# Side-chain changes in a minibinder against integration host factor subunit alpha

A lone cysteine sits on a helix of the target, integration host factor subunit alpha from Methylosinus. The site around it combines hydrophobic side chains with acidic residues and arginines.

Target sequence: MDAAVSRSTVTRDDLAHAIYARIPGLSRADAKALLDCAFEEMLSALTSGEDVRLRGFGTFRIRSKNARPGRNPKTGAAALISSRRVVVFKAASHLKSAVAASGASPVAGDSP

Starting minibinder, 70 residues: SREDLEEFKREMDEIFEKYPDPPAWGFLVAYELIARPPSVTRESIRFLLERYRDHLHPRMVEIFERYLAQ

A model of the two together, with the target as the first chain:
């Protein structure tokens, strides 16, 4: 409904609402639970070292950042910055386009 | 709508044959469900429970069963 382009973020609640809106008779709590189950499966896959690719939505990946030399900011002493694992999400172009185009929809009735 | 349901069934069968244990299976199922008209959702969920119950997250099975009982 909003034609404004000031909204640029799709949230988890927006995704749960979309599930709820597309499946009549599904409760809001169950739509949220479906999404929670899917994220639990993603966490399990990612911690096993697998990518999670969702066609048309995006890709989740675990990346390792190597340990590197650094300094303790309080003392200035040399310190090792430990390696870390991070989750990276890369949105698909379709998702990016849908978020960017929110509030503008083609009107049905334009014929070729 | 019968054509939409049959296509959903073929897509699911093809995915399971090609990727018998794909990561984030629940997301793939949910995504394919909402890609089709709501009119086939109930039968599509019934098919999933009848054919692929053991592949689904147990909590997802509970939700689908509750949905079908309505």

All structures and outcomes described here were computed from a model, and none has been verified by measurement. Each mutant was built on the best design up to that point, called the reference, and compared with it.

## A24E and E32L

Binder Ala24, in a loop, rested against target Val52, while Glu32, in binder helix 2, grazed target Arg55. Against the reference, the pair A24E and E32L likely lost on binding.

The mutant could not be placed reliably on the target. A charge beside the hydrophobic valine may have been costly, as may removing an acid near the arginine, but the two effects could not be separated.

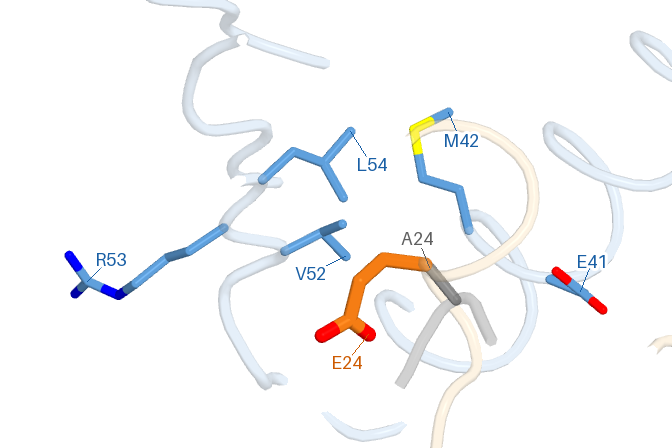
A24E near target Glu41, Met42, Val52, Arg53 and Leu54, with the old side chain gray, the new one orange and target residues blue. These views use one predicted model apiece and draw its polar contacts as dashes; a bond that most other predictions lack is treated as absent in the text.

## A35R

Ala35, in binder helix 2, lay just within reach of target Arg22. A35R was predicted to be binding-neutral.

The new arginine made the same marginal contact. Its flexible side chain could presumably keep the two positive charges apart. Like any tie, this left the reference unchanged.

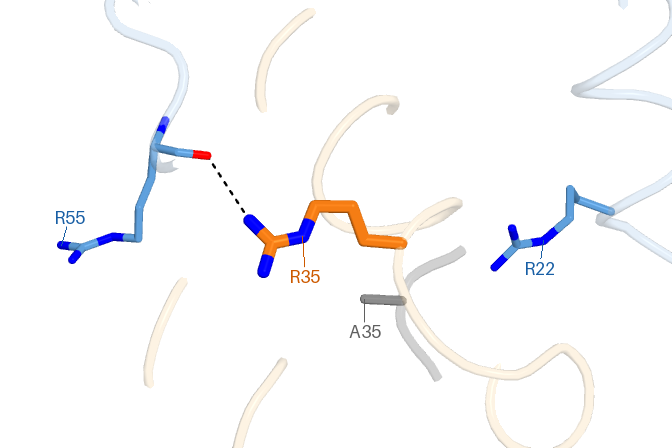
A35R with target Arg22 and Arg55.

## I34L

Binder Ile34 leaned on target Arg22 and hydrogen-bonded to it through its own backbone. Relative to the reference, I34L made the modelled interaction neither stronger nor weaker.

Leucine kept the hydrogen bond and shifted its packing to target Ile23, apparently trading one contact for another of similar worth.

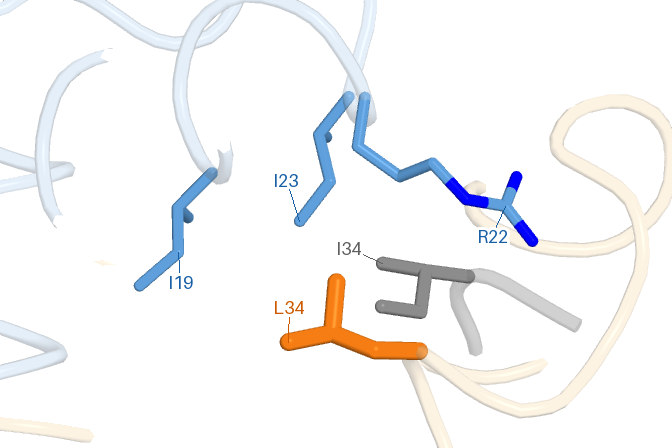
I34L beside target Ile19, Arg22 and Ile23.

## R59W

Arg59, in binder helix 4, lay against the target's cysteine, Cys37, and formed a salt bridge with target Glu40. Under R59W, predicted binding was worse.

No dependable bound structure emerged. Tryptophan cannot form a salt bridge, and its rigid rings may have fitted poorly where a flexible chain had been.

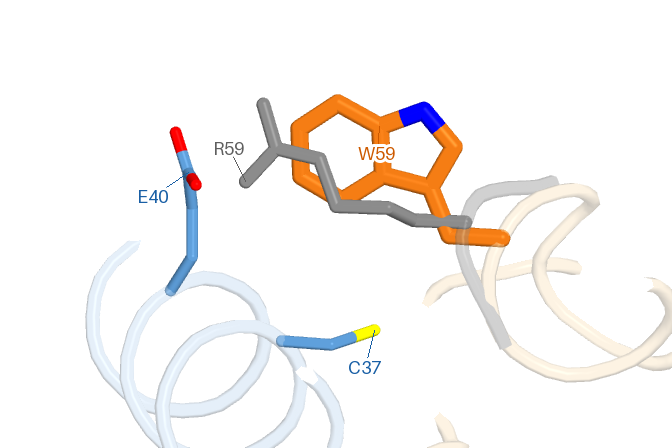
R59W with target Cys37 and Glu40.

## Y67R

Binder Tyr67 covered Ile23, Gly25 and Leu26 of a target loop and hydrogen-bonded to the backbone of that loop's Pro24. Following Y67R, the complex was expected to be less stable.

The binder's position became uncertain. Tyrosine offers a flat packing surface with a hydroxyl at a fixed distance, a combination that arginine probably could not reproduce.

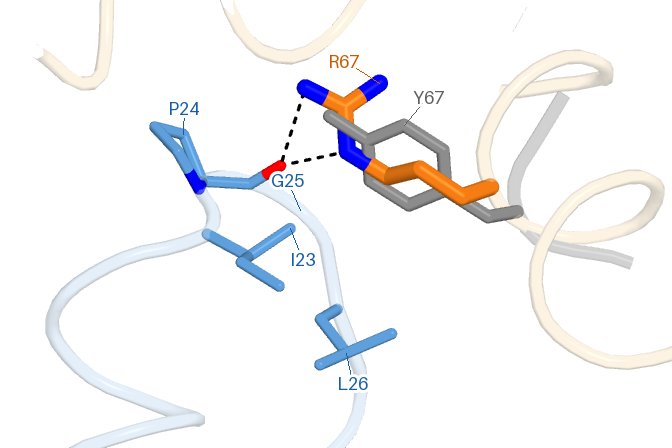
Y67R beside target Ile23, Pro24, Gly25 and Leu26.

## F64V

Phe64, in binder helix 4, contacted target Leu34. The computed call on F64V was weaker binding.

The model settled on no convincing complex. Valine may have been too short to reach the leucine, and its branching near the backbone also suits helices less well.

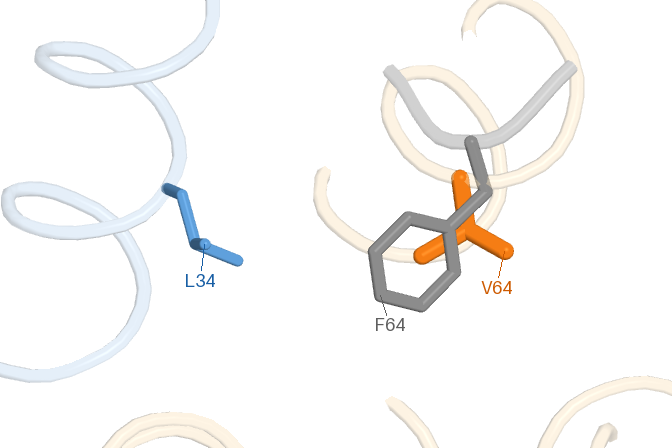
F64V with target Leu34.

## G26Y and R66H

The backbone of binder Gly26 hydrogen-bonded to target Glu41, and binder Arg66 formed a salt bridge with target Asp30. G26Y with R66H likely lost to the reference on binding.

There was no trustworthy arrangement from which to read new contacts. Tyrosine may have crowded a close backbone approach, and the mostly uncharged histidine is a poor partner for aspartate, but neither change was tested alone.

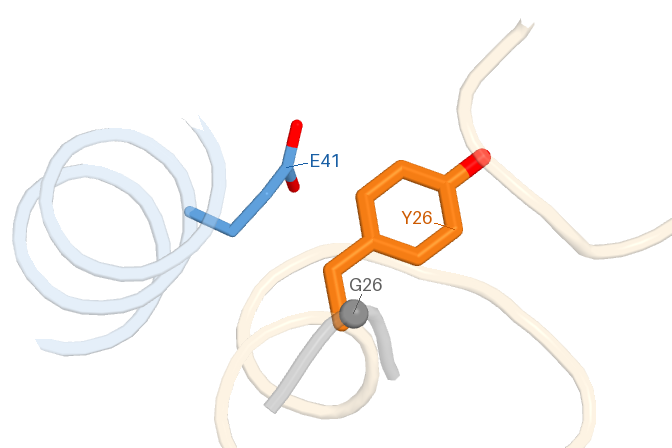
G26Y with target Glu41.

## F27W

Phe27, in binder helix 2, nestled among target Ala38, Met42 and Leu54. F27W was neutral for predicted binding.

Tryptophan touched the same residues, suggesting that this hydrophobic patch could accept a larger ring. Elsewhere, binder Lys18 came near the like-charged target Arg53 and binder Arg59 left target Cys37, which may have offset any benefit.

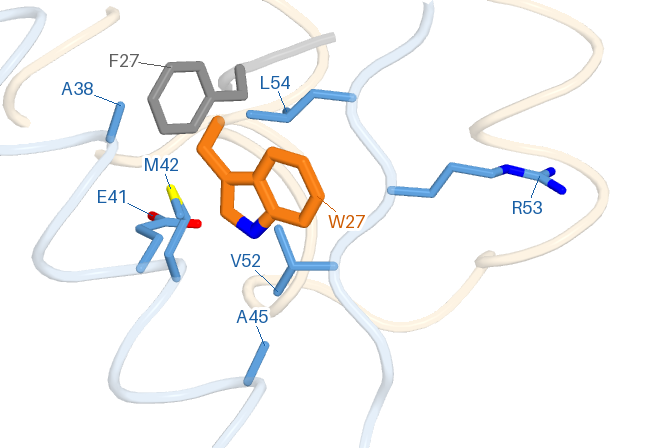
F27W among target Ala38, Glu41, Met42, Ala45, Val52, Arg53 and Leu54.

## L28E

Leu28, in binder helix 2, had no consistent contact with the target. Relative to the reference, L28E made the predicted interaction far stronger.

Glutamate packed against target Leu54 and hydrogen-bonded to the backbone of target Arg55. Binder Glu14 also gained a salt bridge to that arginine, and binder Ala24 reached target Glu41 and Met42. A carboxylate can accept hydrogen bonds where leucine cannot, which probably helped anchor this positively charged stretch of the target. The mutant became the reference.

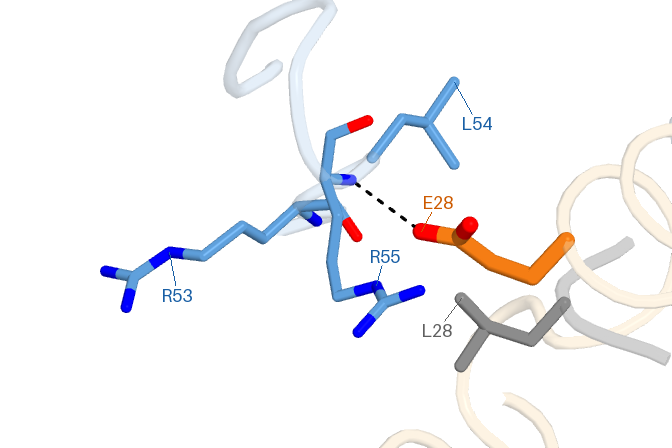
L28E beside target Arg53, Leu54 and Arg55.

## E28R and L33M

Binder Glu28 now held target Leu54 and the Arg55 backbone, whereas binder Leu33 had no regular partner. Under E28R and L33M, computed binding was far worse.

Arg28 placed a positive charge near target Arg55, and Met33 made no lasting contact. Binder Glu14 and Glu32 lost their salt bridges to Arg55, and binder Trp25 lost a backbone hydrogen bond to target Glu41. Charge repulsion was the likeliest explanation, although a contribution from L33M could not be excluded.

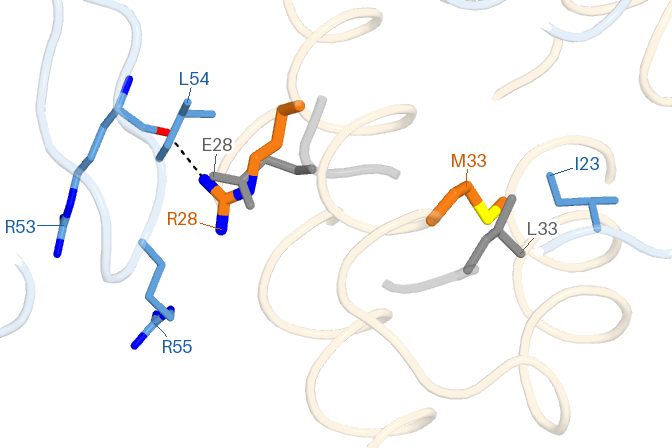
E28R and L33M with target Ile23, Arg53, Leu54 and Arg55.

## I15W and A35Y

Ile15, in binder helix 1, lay against target Arg55, and binder Ala35 brushed target Arg22. Following I15W and A35Y, the modelled complex was much less stable.

Trp15 lost the contact, while Tyr35 only skimmed both arginines. Binder Tyr31 reached target Phe57, but binder Arg36 approached the like-charged target Arg55. The binder also lost Glu14's salt bridge and the backbone hydrogen bonds from Trp25 and Gly26 to target Glu41. Together, the larger rings may have shifted it out of position.

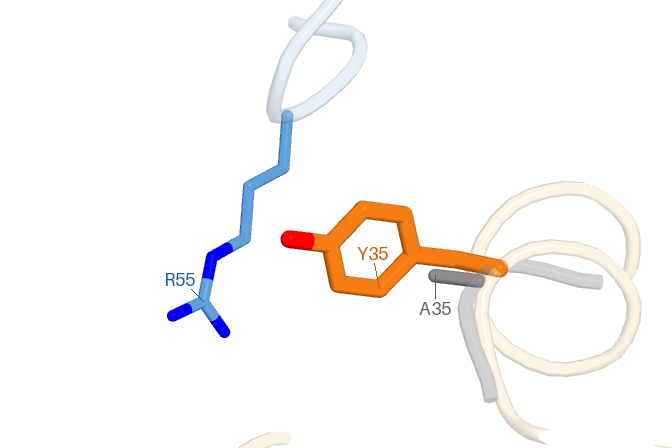
A35Y near target Arg55, with the old binder laid onto the new pose.

## E32N and L33Y

In the reference, binder Glu32 formed a salt bridge with target Arg55, and binder Leu33 did not steadily touch the target. For E32N with L33Y, the predicted verdict was worse binding.

Asn32 had no stable partner, while Tyr33 met target Ile23. Binder Phe27 and Tyr31 gained packing, but binder Glu11 lost its own bridge to Arg55, and binder Ala24 left target Glu41 and Met42. The added hydrophobic contacts apparently did not repay the lost charge pairing.

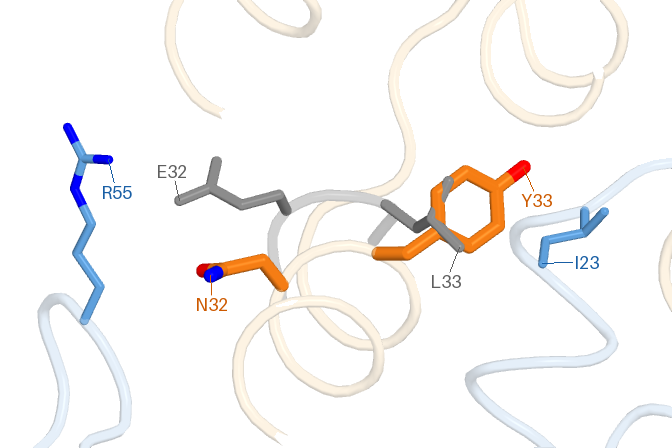
E32N and L33Y with target Ile23 and Arg55, the old binder superimposed on the new pose.

## M60L and I63K

In binder helix 4, Met60 touched target Leu34, and Ile63 sat against target Asp30, Ala33 and Leu34. Against the reference, M60L with I63K likely lost heavily on binding.

No reliable binding mode was found. Lysine might have paired with the aspartate, but it also brought charge into a largely hydrophobic patch. That mismatch, or leucine's different shape, could have disrupted the packing.

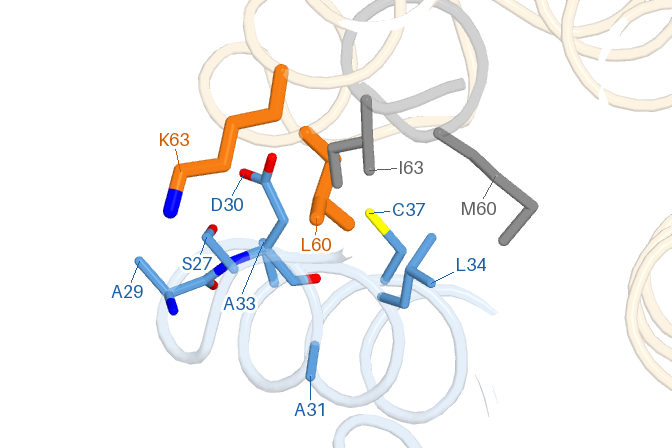
I63K and M60L laid onto the earlier design's pose, with target Ser27, Ala29, Asp30, Ala31, Ala33, Leu34 and Cys37.

## I63Y

Here binder Ile63, the partner of target Asp30, Ala33 and Leu34, was changed alone. I63Y was a large loss for predicted binding.

Again the binder had no well-defined placement. Tyrosine and lysine are both longer than isoleucine and have polar tips, so the results were consistent with a snug, nonpolar space.

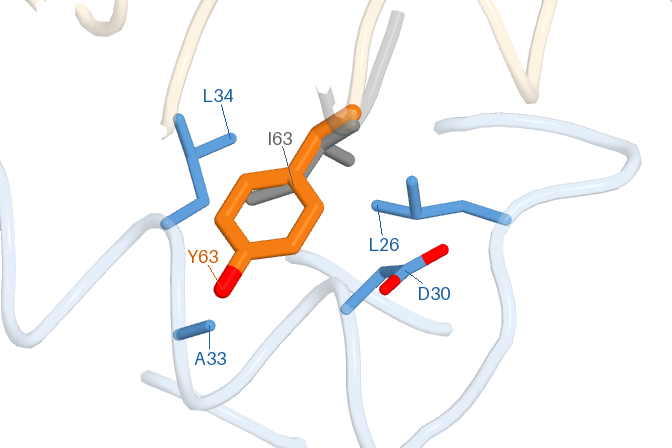
I63Y with target Leu26, Asp30, Ala33 and Leu34.

## P22N and A30I

Neither Pro22, in a binder loop, nor Ala30, in binder helix 2, made a persistent target contact. Relative to the reference, P22N and A30I made the computed interaction stronger.

Asn22 still had no partner, but Ile30 reached target Ile19 and Leu34. Binder Pro23 settled against target Ala45 and Val52, and binder Met60 against target Cys37. In exchange, binder Glu14 lost its salt bridge, and binder Ala24 left target Glu41 and Met42.

Isoleucine plausibly filled a hydrophobic gap, while removing the proline may have let the loop adjust. Neither could be credited alone, and both joined L28E in the new reference.

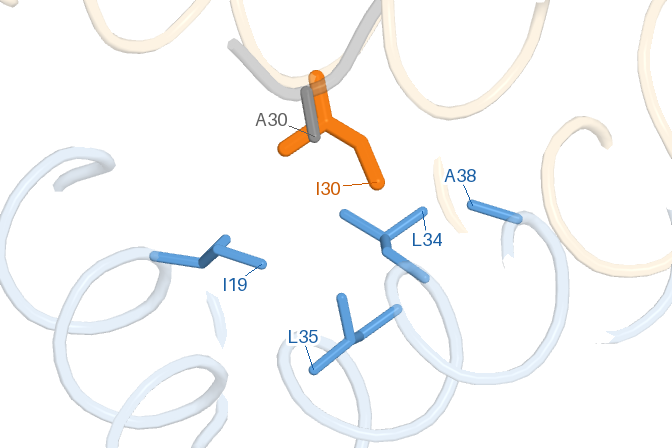
A30I among target Ile19, Leu34, Leu35 and Ala38.

## G26L

Binder Gly26 still made its backbone hydrogen bond to target Glu41. Under G26L, binding was expected to be worse.

Leucine contacted target Cys37, Ala38 and Glu41, but binder His57 lost a hydrogen bond to target Glu40, and binder Met60 came off the cysteine. A large side chain here probably wedged the surfaces apart, a reading that also fitted the mutant containing G26Y.

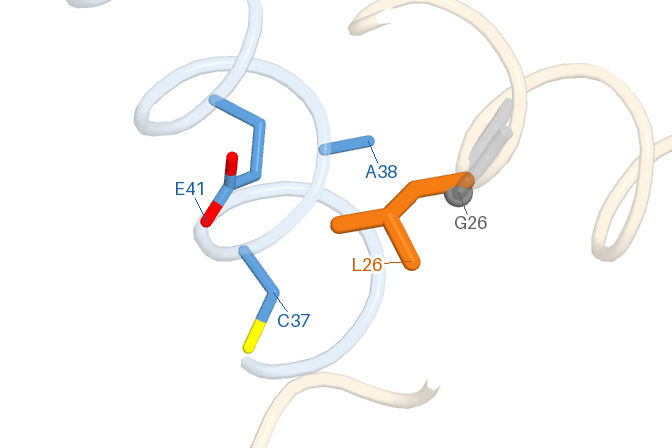
G26L with target Cys37, Ala38 and Glu41.

## R66Q

Binder Arg66 paired its charge with target Asp30. Following R66Q, the predicted complex was about equally stable.

Glutamine only grazed the aspartate, so the salt bridge seemed to contribute little, perhaps because water competed for both charges. This suggested, without proving it, that G26Y had been more damaging than its companion R66H. The reference kept Arg66.

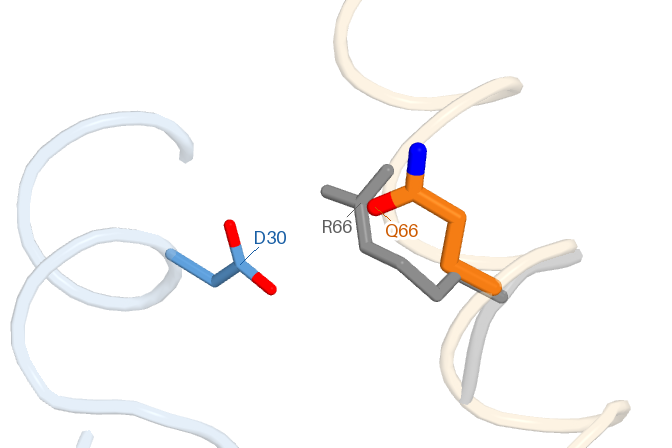
R66Q with target Asp30.

## H57M

His57, in a binder loop, rested on target Cys37 and Glu41 and hydrogen-bonded to target Glu40. The model's call on H57M was worse binding.

Methionine preserved the packing but not the hydrogen bond, which probably explained part of the loss. Farther away, binder Tyr19 gained contact with target Arg53, while binder Glu28 stopped packing against target Arg55.

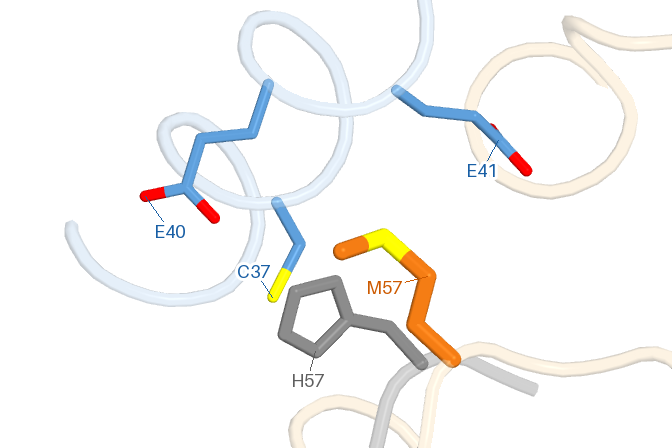
H57M beside target Cys37, Glu40 and Glu41.

## L56Y

Leu56, in the same binder loop, made only glancing contact with target Glu41. Against the reference, L56Y likely lost on binding.

Tyrosine found no steady partner, and binder Tyr19 again met target Arg53. These contacts did not explain the result.

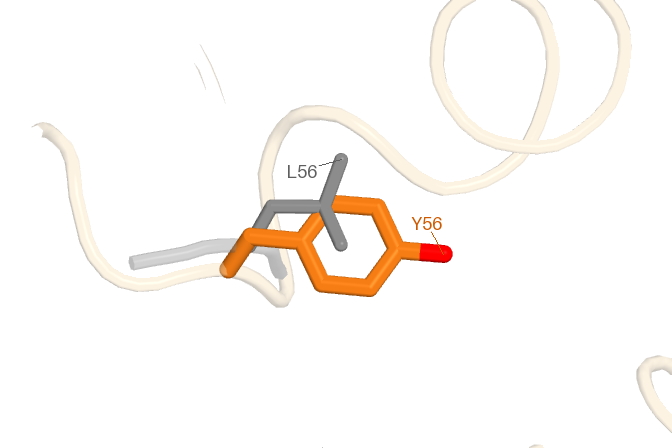
L56Y, with no target residue close enough to be drawn.

## The resulting design

The best design overall carried P22N, L28E and A30I. Its predicted binding was far better than that of the start, and its interface was modelled with confidence.

Final sequence: SREDLEEFKREMDEIFEKYPDNPAWGFEVIYELIARPPSVTRESIRFLLERYRDHLHPRMVEIFERYLAQ

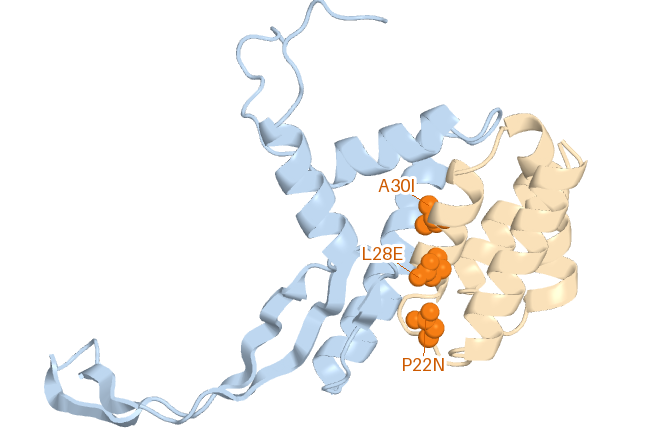
The whole final complex, with the target pale blue, the binder pale orange and the side chains that differ from the start as orange spheres.

## What this target wants from a binder

The predictions favored acidic side chains around target Arg55. Binder Glu11, Glu28 and Glu32 formed salt bridges to it in the final model, with Ile15 packed alongside. Glutamate at position 28 had the clearest support because it was tested alone.

They also favored well-fitted hydrophobic residues along the target's helices: an aromatic ring at binder position 27, isoleucine at 30 (tested only with Asn22), and isoleucine or leucine at 34. Binder Met60, Ile63 and Phe64 surrounded target Leu34. Binder His57 and Tyr67 combined packing with hydrogen bonds, and glycine at 26 left room for a close backbone approach. Positions 35 and 66 each tolerated a single change without predicted gain.

The predictions argued against bulk at binder positions 26, 59 and 63, a small side chain at 64, methionine at 57, arginine at 67 and tyrosine at 56. They likewise disfavored mutants that removed acids or added positive charge close to target Arg55.